A phenylalanine in the C-terminal loop stands out in this site on the SMI1-KNR4 cell-wall protein from Calidithermus terrae, alongside a helical face and a stretch of strand. The binder is an antibody Fv. All structures and binding outcomes here come from computation, not measurement.

Target sequence: MTIEERVYGLPTHLFVLYSHDGDQLDCLDCSQEDSPVVAWDNIDKQIIRRLAPSFLQYLEARAARFGELEGA

Starting design: VH: EVQLVQSGAEVKKPGESLKISCQAFGYNFLLLTIEWIRQMPGQGLEWIGLILPISSKSNYNENFKGQATLSADKSSSTAYLQWSSLKASDTAMYFCAREPSFGSGSDSAGYWGQGTMVTVSS VL: DVVMTQTPLSLPVTPGEPASISCTSGQSLVDEYGTNWLHWYLQKPGQSPKLLIYKASKRFSGVPDRFSGSGSGTDFTLKISRVEAEDVGVYFCSQTIQGPPTFGQGTKLEIK

Modelled complex:
């Protein structure tokens, strides 16, 4: 887990997982049960959508960037 | 320090199977994908596939589906590449690699194992 | 698959001189955020490839500042401002805009 320098205006319960060149941040929302991953608009300083219902599903979505994942 | 340590060189005959390993050190093995890439002699690089160890789910290059199988042993932090029914054209250096890290935003292969030479000859 | 084409394939250089390697892709590597998913690797003799530049222009950890990357879309360039003996090896570009990731054929840099 990489710890990023705190971003101005980012709520303390959002943990940055990935940055789209600073404009959008994918964040783990530690304030909610299940810890969903949300998109933070770093220009307008607000959450704009839910990206995944859990950290595991976020990791799987990133791993599926090159195609559908298959089970073990 | 991040390190990927691969199993030793192998000499095989056509039709035999292969299982090579890649043991990870210096990070949380479960959270980052391990990719496999091969380099045939005097040629470029071919991406084989990736595995996400926490879920043991994989994605494969279509050219290698049915031949390559990726797996991970969570307790030993070790990824495996298995190859069924080897051909002489599968002679290559096989590498495992890991993405750079969270926060970097890169799908590139940031850390590479030392490679496993696999020679398939009759 | 996205075809990656490198030029030149062989690049003899005199130490201390600049070097430049071109990589072109069969389709655009820029995403909706303006990110170019193009990366450069160096494989020194007898070694594994090592990441030099990611996302077209960002130097990976430990990479000297004499290496720089530029370009966008389909045309990309790796530059070495002053070649040193340790820079000898094969340079690969690679795309990760879509699966499967693909690599250029490689450019062999050698001291003449």
């Amino acid at each position: 887990m990489t710890i990023e320098e705190r971003v101005y205006g980012l709520p303390t319960h959002l943990f940055v997982l990935y940055s789209h060149d600073g404009d959008q941040l994918d964040c783990l929302d530690c304030s909610q049960e299940d810890s969903p991953v949300v998109a933070w608009d770093n220009i307008d300083k607000q959450i704009i959508r839910r990206l995944a219902p859990s950290f595991l599903q976020y990791l799987e979505a990133r791993a599926a960037r090159f195609g559908e994942l298959e089970g073990a | 320090e991040v390190q990927l340590v691969q199993s030793g060189a192998e000499v095989k005959k056509p039709g035999e199977s292969l299982k090579i390993s890649c043991q990870a050190f210096g990070y949380n093995f479960l959270l980052l994908t391990i990719e496999w890439i091969r380099q045939m002699p005097g040629q470029g690089l071919e991406w084989i596939g990736l595995i996400l160890p926490i879920s043991s789910k994989s994605n494969y290059n279509e050219n290698f589906k049915g031949q390559a199988t990726l797996s991970a042993d969570k307790s030993s932090s070790t990824a495996y590449l298995q190859w069924s029914s080897l051909k002489a054209s599968d002679t290559a250096m096989y590498f495992c690699a890991r993405e750079p890290s969270f926060g970097s935003g890169s799908d590139s292969a940031g850390y590479w194992g030392q490679g496993t030479m696999v020679t398939v000859s009759s | 698959d996205v075809v990656m084409t490198q030029t030149p394939l062989s690049l003899p250089v005199t130490p201390g001189e600049p070097a430049s390697i071109s990589c072109t892709s069969g389709q655009s590597l820029v995403d909706e955020y303006g990110t170019n998913w193009l990366h450069w690797y160096l494989q020194k003799p007898g070694q594994s490839p090592k990441l030099l530049i990611y996302k077209a222009s960002k130097r990976f950890s430990g990479v000297p500042d004499r290496f720089s990357g530029s370009g966008s879309g389909t045309d990309f360039t790796l530059k070495i401002s002053r070649v040193e003996a340790e820079d000898v090896g094969v340079y690969f570009c690679s795309q990760t805009i879509q699966g499967p990731p693909t690599f250029g054929q490689g450019t062999k840099l050698e001291i003449k």

Numbering runs sequentially along each chain. Binder residues are marked VH or VL, and unmarked residues belong to the target.

The first design combines VH L31M and VL K58Y. VH Leu31 packs on Phe55, and VL Lys58 only grazes Asp21. The variant is predicted to bind worse, so the starting design stays. The methionine still meets Phe55 and the tyrosine hydrogen-bonds to Asp21, but VH Thr33 leaves Ala63 and VH Phe102 leaves Leu59. Looser packing on the helix may outweigh the new bond.

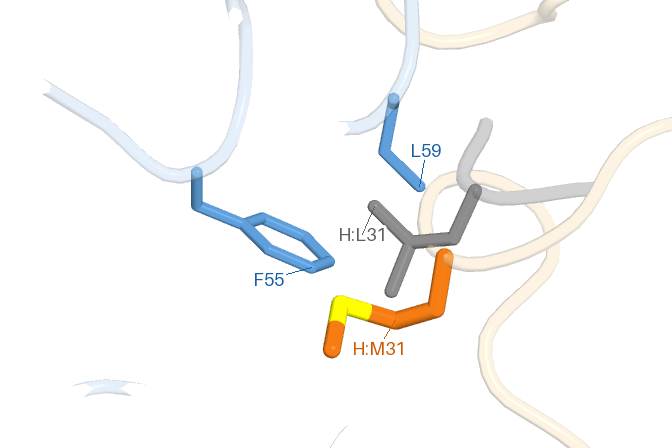
VH L31M beside Phe55 and Leu59, with the old side chain gray, the new one orange and target residues blue. Each close-up shows one of several predicted models, with close polar atoms joined by dashes; some don't hold up in repeat predictions, and the text doesn't count them.

Next come VH S55K and VH D107H. VH Ser55 brushes Leu56 and Glu60, while VH Asp107 forms a salt bridge with Arg65. Together the substitutions appear binding-neutral in the model, and neither is kept. The lysine hardly reaches Glu60 or Ala72. The histidine packs on Arg65 and Phe66, perhaps making up for the lost charge pair.

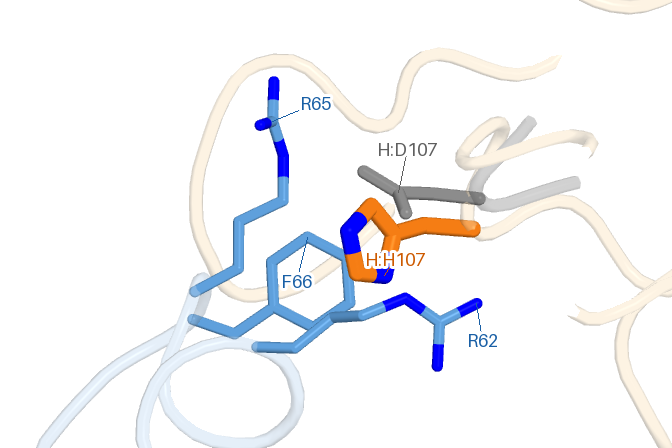
VH D107H with Arg62, Arg65 and Phe66.

VH N59T and VH F102W alter two contact residues. VH Asn59 lies on Gly67 and hydrogen-bonds to the Glu68 backbone, and VH Phe102 packs on Phe55 and Leu59, its backbone bonding to Thr2. We'd expect binding on par with the starting design, which stays. The threonine preserves its predecessor's contacts and adds Phe66 and Leu69, possibly offsetting a tryptophan that only skims Leu17, Leu59 and Arg62.

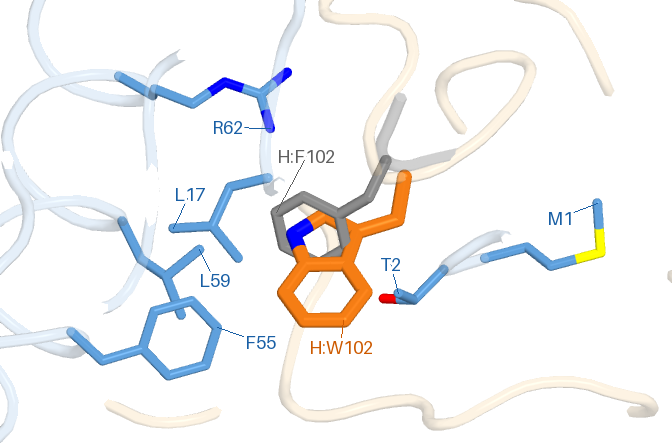
VH F102W among Met1, Thr2, Leu17, Phe55, Leu59 and Arg62.

VH L31F and VL W37Q replace the leucine on Phe55 and a framework tryptophan on Arg65. The pair raises predicted affinity and becomes the best design so far. VH Phe31 spans Phe55 and Leu59, VL Gln37 just touches Tyr18, and VH Asp107 gains a salt bridge with Arg62, although VL Thr96 loses its backbone bond to Arg65. Either broader hydrophobic cover or less bulk near the arginines could explain the gain.

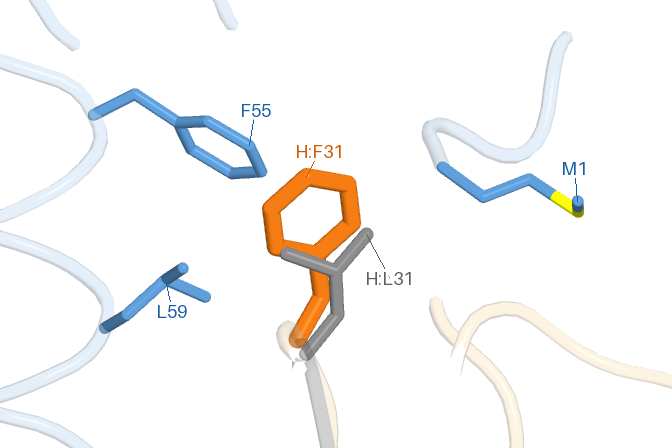
VH L31F with Met1, Phe55 and Leu59.

On that background come VH L50K and VH G103W. VH Leu50 packs on Ala63 and Phe66, and VH Gly103 makes a backbone-to-backbone hydrogen bond with Leu17. This is a far weaker predicted hit than the best design so far, and it is dropped. The lysine bonds to the Ala63 backbone but gives up Phe66, while the tryptophan packs on Val16 without the Leu17 bond. A charge in a hydrophobic patch and bulk against the strand are both plausible costs.

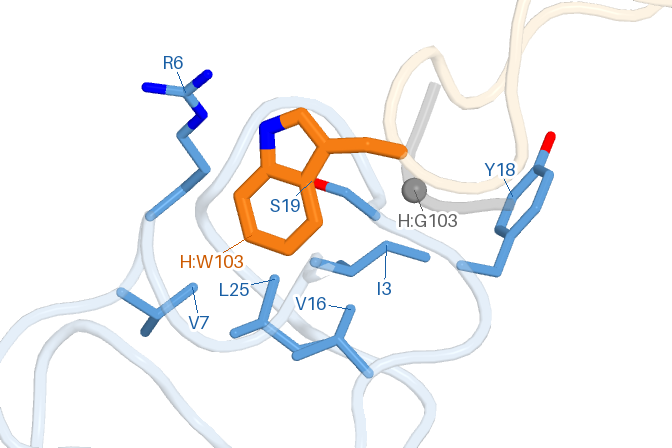
VH G103W near Val16, Tyr18, Ser19 and neighboring target residues.

Another design pairs VH N28S, where the asparagine has no steady contact, with VH F31L, reverting the ring on Phe55 and Leu59. These should make no real difference to predicted binding, and neither is kept. The serine is also out of contact, and the leucine packs on Leu59 alone. The earlier gain may therefore owe more to VL W37Q, provided the serine is inert.

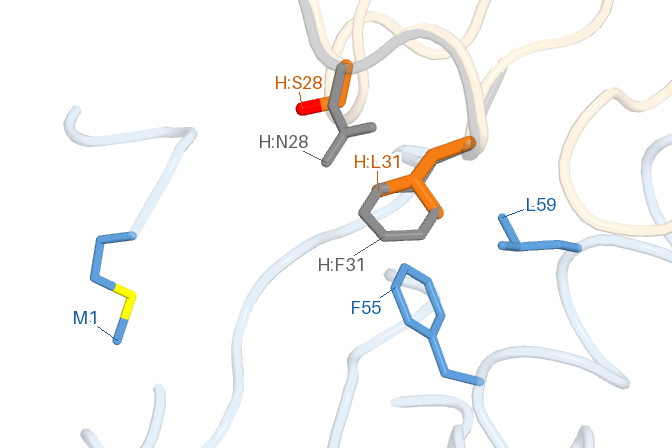
VH F31L and VH N28S, with Met1, Phe55 and Leu59.

VH L50A and VH G103N revisit the leucine on Ala63 and Phe66 and the glycine bonded to Leu17. The variant is predicted to bind worse and is set aside. The alanine makes no lasting contact, and the asparagine rests on Thr2 without the strand bond. Both designs at these positions sacrifice the same packing and backbone pairing, so either may matter.

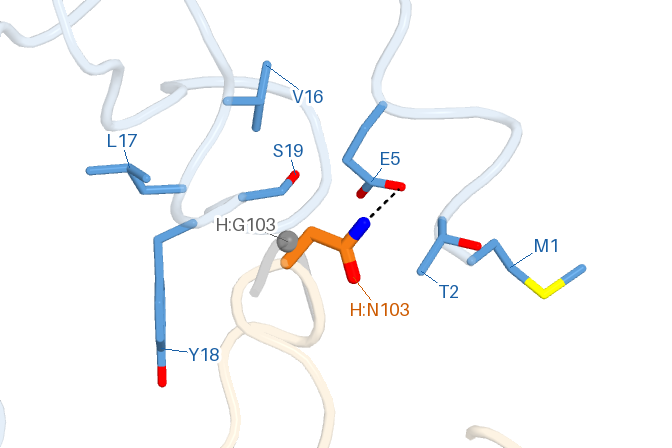
VH G103N with Thr2, Val16, Leu17, Tyr18 and nearby target residues.

The next substitutions are VH F102S and VL G99M. VH Phe102 now packs on Met1, Leu17, Phe55 and Leu59, while VL Gly99 lightly touches Phe66. In the model the pair strongly disfavors binding and is discarded. The serine leaves the hydrophobic cluster and merely grazes Glu4. The methionine reaches Phe66, but VH Trp47 and VH Leu50 lose it, suggesting crowding there on top of the missing ring.

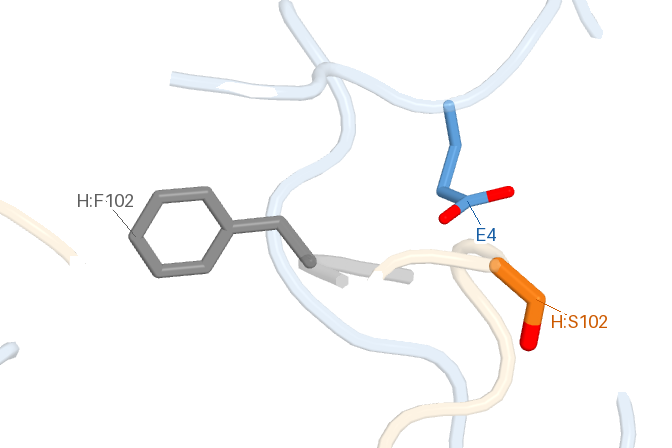
VH F102S with Glu4, the old binder laid onto the new pose.

VH N59H changes the asparagine on Gly67 and Glu68, and VH S101A changes a serine with no steady partner. We'd expect binding comparable to the best design so far, which stays. The histidine retains both contacts and adds packing and a hydrogen bond at Phe66, while the alanine remains free. VH position 59 seems to accept several side chains able to bond to the loop backbone.

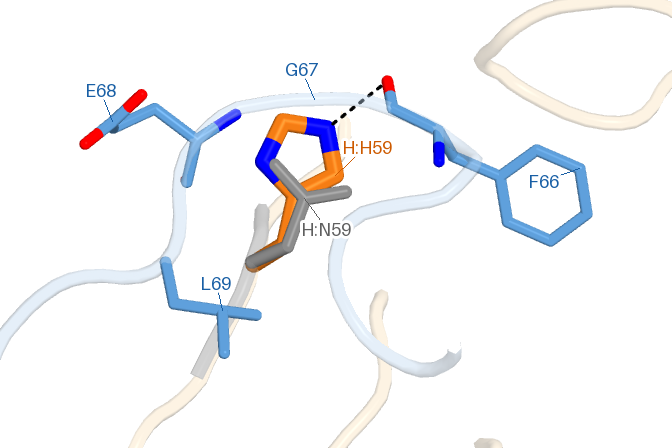
VH N59H along Phe66, Gly67, Glu68 and Leu69.

VH F31Y adds a hydroxyl to the ring on Phe55 and Leu59, and VL G99W enlarges the glycine beside Phe66. The pair sharply lowers predicted affinity and is not kept. The tyrosine holds the same partners, but the tryptophan scarcely touches Phe66, VH Leu50 loses that residue, and VH Asn59 loses Gly67 and Glu68. As with methionine, bulk at VL position 99 probably disturbs the grip on the loop, though neither substitution is tested alone.

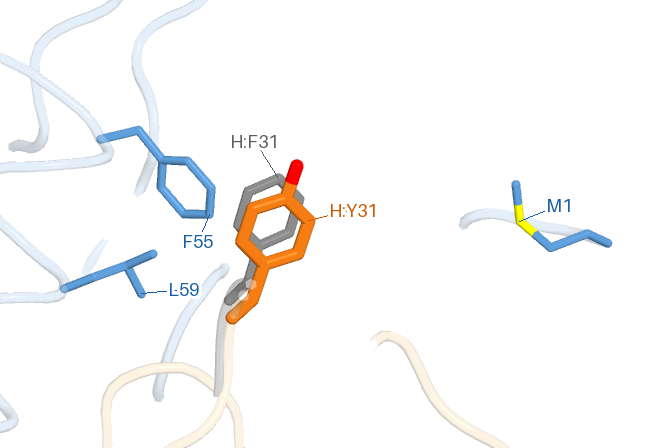
VH F31Y with Met1, Phe55 and Leu59.

VH S101D and VL T35S change the uncontacted serine and a threonine hydrogen-bonded to Asp21. This is a stronger predicted hit, and it becomes the best design so far. The aspartate only brushes Thr2, and VL Ser35 keeps the Asp21 bond. Elsewhere VH Ser55 settles on Glu60 and VH Asp107 bonds to Tyr18. The benefit may be indirect, since the substituted residues' own contacts explain little.

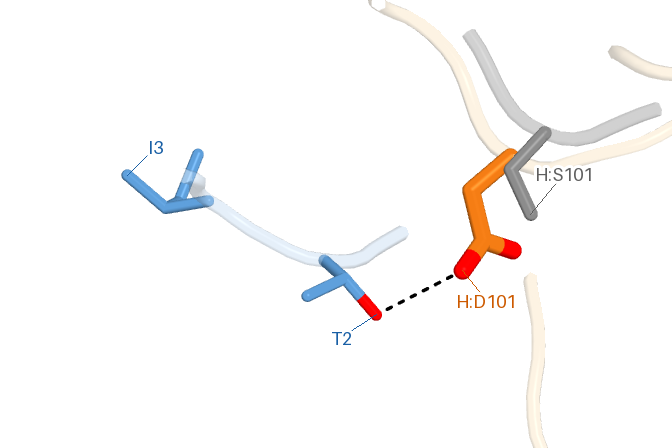
VH S101D near Thr2 and Ile3.

VH L32F and VL P101I follow, at a leucine with no steady contact and a proline packed on Phe66. Predicted binding should be much the same, and neither is carried forward. The isoleucine still packs on Phe66, and the new phenylalanine finds no partner. Added loop contacts from VH Asn59 may balance lost packing on Leu59 and Ala63.

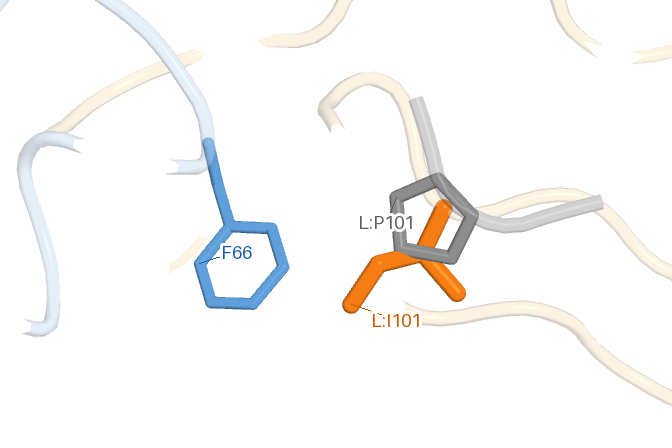
VL P101I against Phe66.

VH Y27E replaces a tyrosine without steady target contact, and VL Y33Q replaces one packed on His20. The variant is predicted to bind far worse and is dropped. The model cannot place it reliably, so there are no new contacts to interpret. Losing the His20 packing or internal support for CDR-H1 could be responsible, but both are guesses.

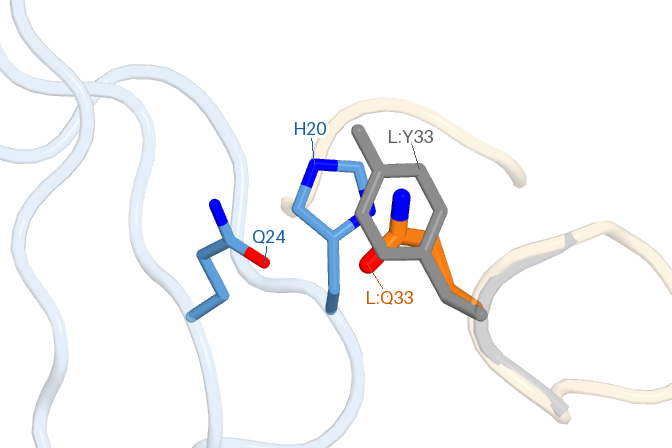
VL Y33Q with His20 and Gln24, the variant laid onto the earlier design's pose.

VH L32F returns, again at the uncontacted leucine, with VH T33I at the threonine on Ala63. The combination appears binding-neutral in the model and is not kept. The phenylalanine again lacks a partner, and the isoleucine only skims Leu59 and Ala63. VH Trp47 loses Phe66 and VH Phe31 loses Leu59, while VH Asn59 gains backbone bonds that may compensate.

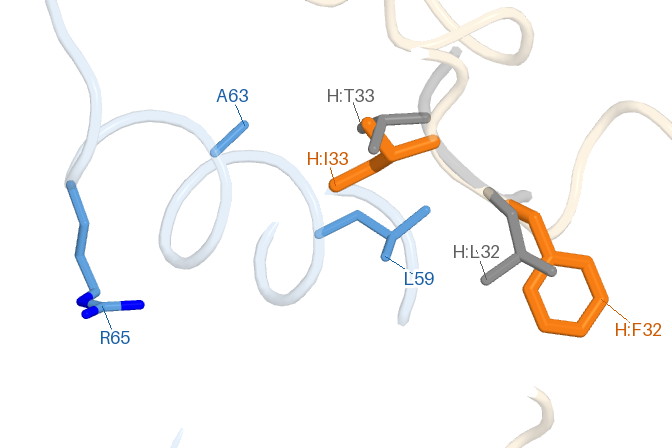
VH T33I and VH L32F, with Leu59, Ala63 and Arg65.

Another design carries VH S106I and VL K55Y. VH Ser106 grazes Tyr18 and Arg62, while VL Lys55 bonds to the Ser19 backbone and forms a salt bridge with Asp21. We'd expect far weaker binding than the best design so far, which stands. The isoleucine just reaches Arg62, the tyrosine has no steady contact, and VH contacts with Phe15 and Tyr18 disappear. Losing the lysine's anchor is a likely cause, which new salt bridges to the arginines apparently cannot offset.

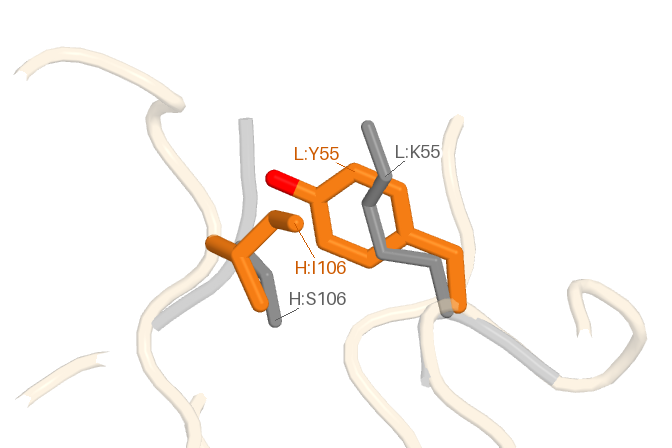
VL K55Y and VH S106I, with the old binder laid onto the new pose and no target residue close enough to draw.

The best design overall carries VH L31F, VH S101D, VL T35S and VL W37Q. It is predicted to bind far better than the starting design, with a confidently modelled interface.

Final design: VH: EVQLVQSGAEVKKPGESLKISCQAFGYNFLFLTIEWIRQMPGQGLEWIGLILPISSKSNYNENFKGQATLSADKSSSTAYLQWSSLKASDTAMYFCAREPDFGSGSDSAGYWGQGTMVTVSS VL: DVVMTQTPLSLPVTPGEPASISCTSGQSLVDEYGSNQLHWYLQKPGQSPKLLIYKASKRFSGVPDRFSGSGSGTDFTLKISRVEAEDVGVYFCSQTIQGPPTFGQGTKLEIK

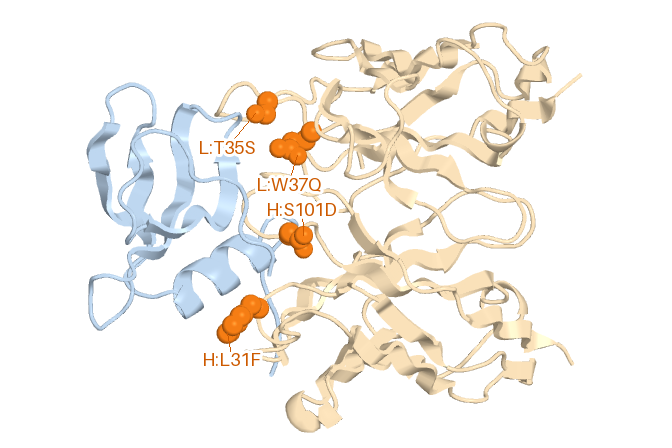
The whole final complex, with the target pale blue, the binder pale orange and side chains that differ from the start as orange spheres.

The predictions favor hydrophobic cover in two places. Phe66 sits among VH Trp47, VH Leu50, VL Thr96 and VL Pro101, with glycine favored next door at VL position 99. The patch of Phe15, Leu17, Phe55 and Leu59 suits an aromatic at VH position 102, supported by phenylalanine or leucine at VH position 31.

Around these patches, the predictions favor matched polar partners. VH Gly103 pairs with the Leu17 backbone, VH Glu99 and VH Asp107 face the Arg62 and Arg65 pair, and VH Lys57 and VH Lys65 meet Glu60 and Glu70. VL Lys55 and VL Ser35 hold Asp21, with VL Tyr33 on His20. VH position 59 accepts asparagine, threonine or histidine, and the smaller glutamine at VL position 37 looks preferable to tryptophan.

They disfavor designs that enlarge either glycine, shrink or charge VH Leu50, or remove the ring at VH position 102, the lysine at VL position 55, or the tyrosines at VH position 27 and VL position 33 together. Because every design carries paired substitutions, each of these individual preferences remains an inference.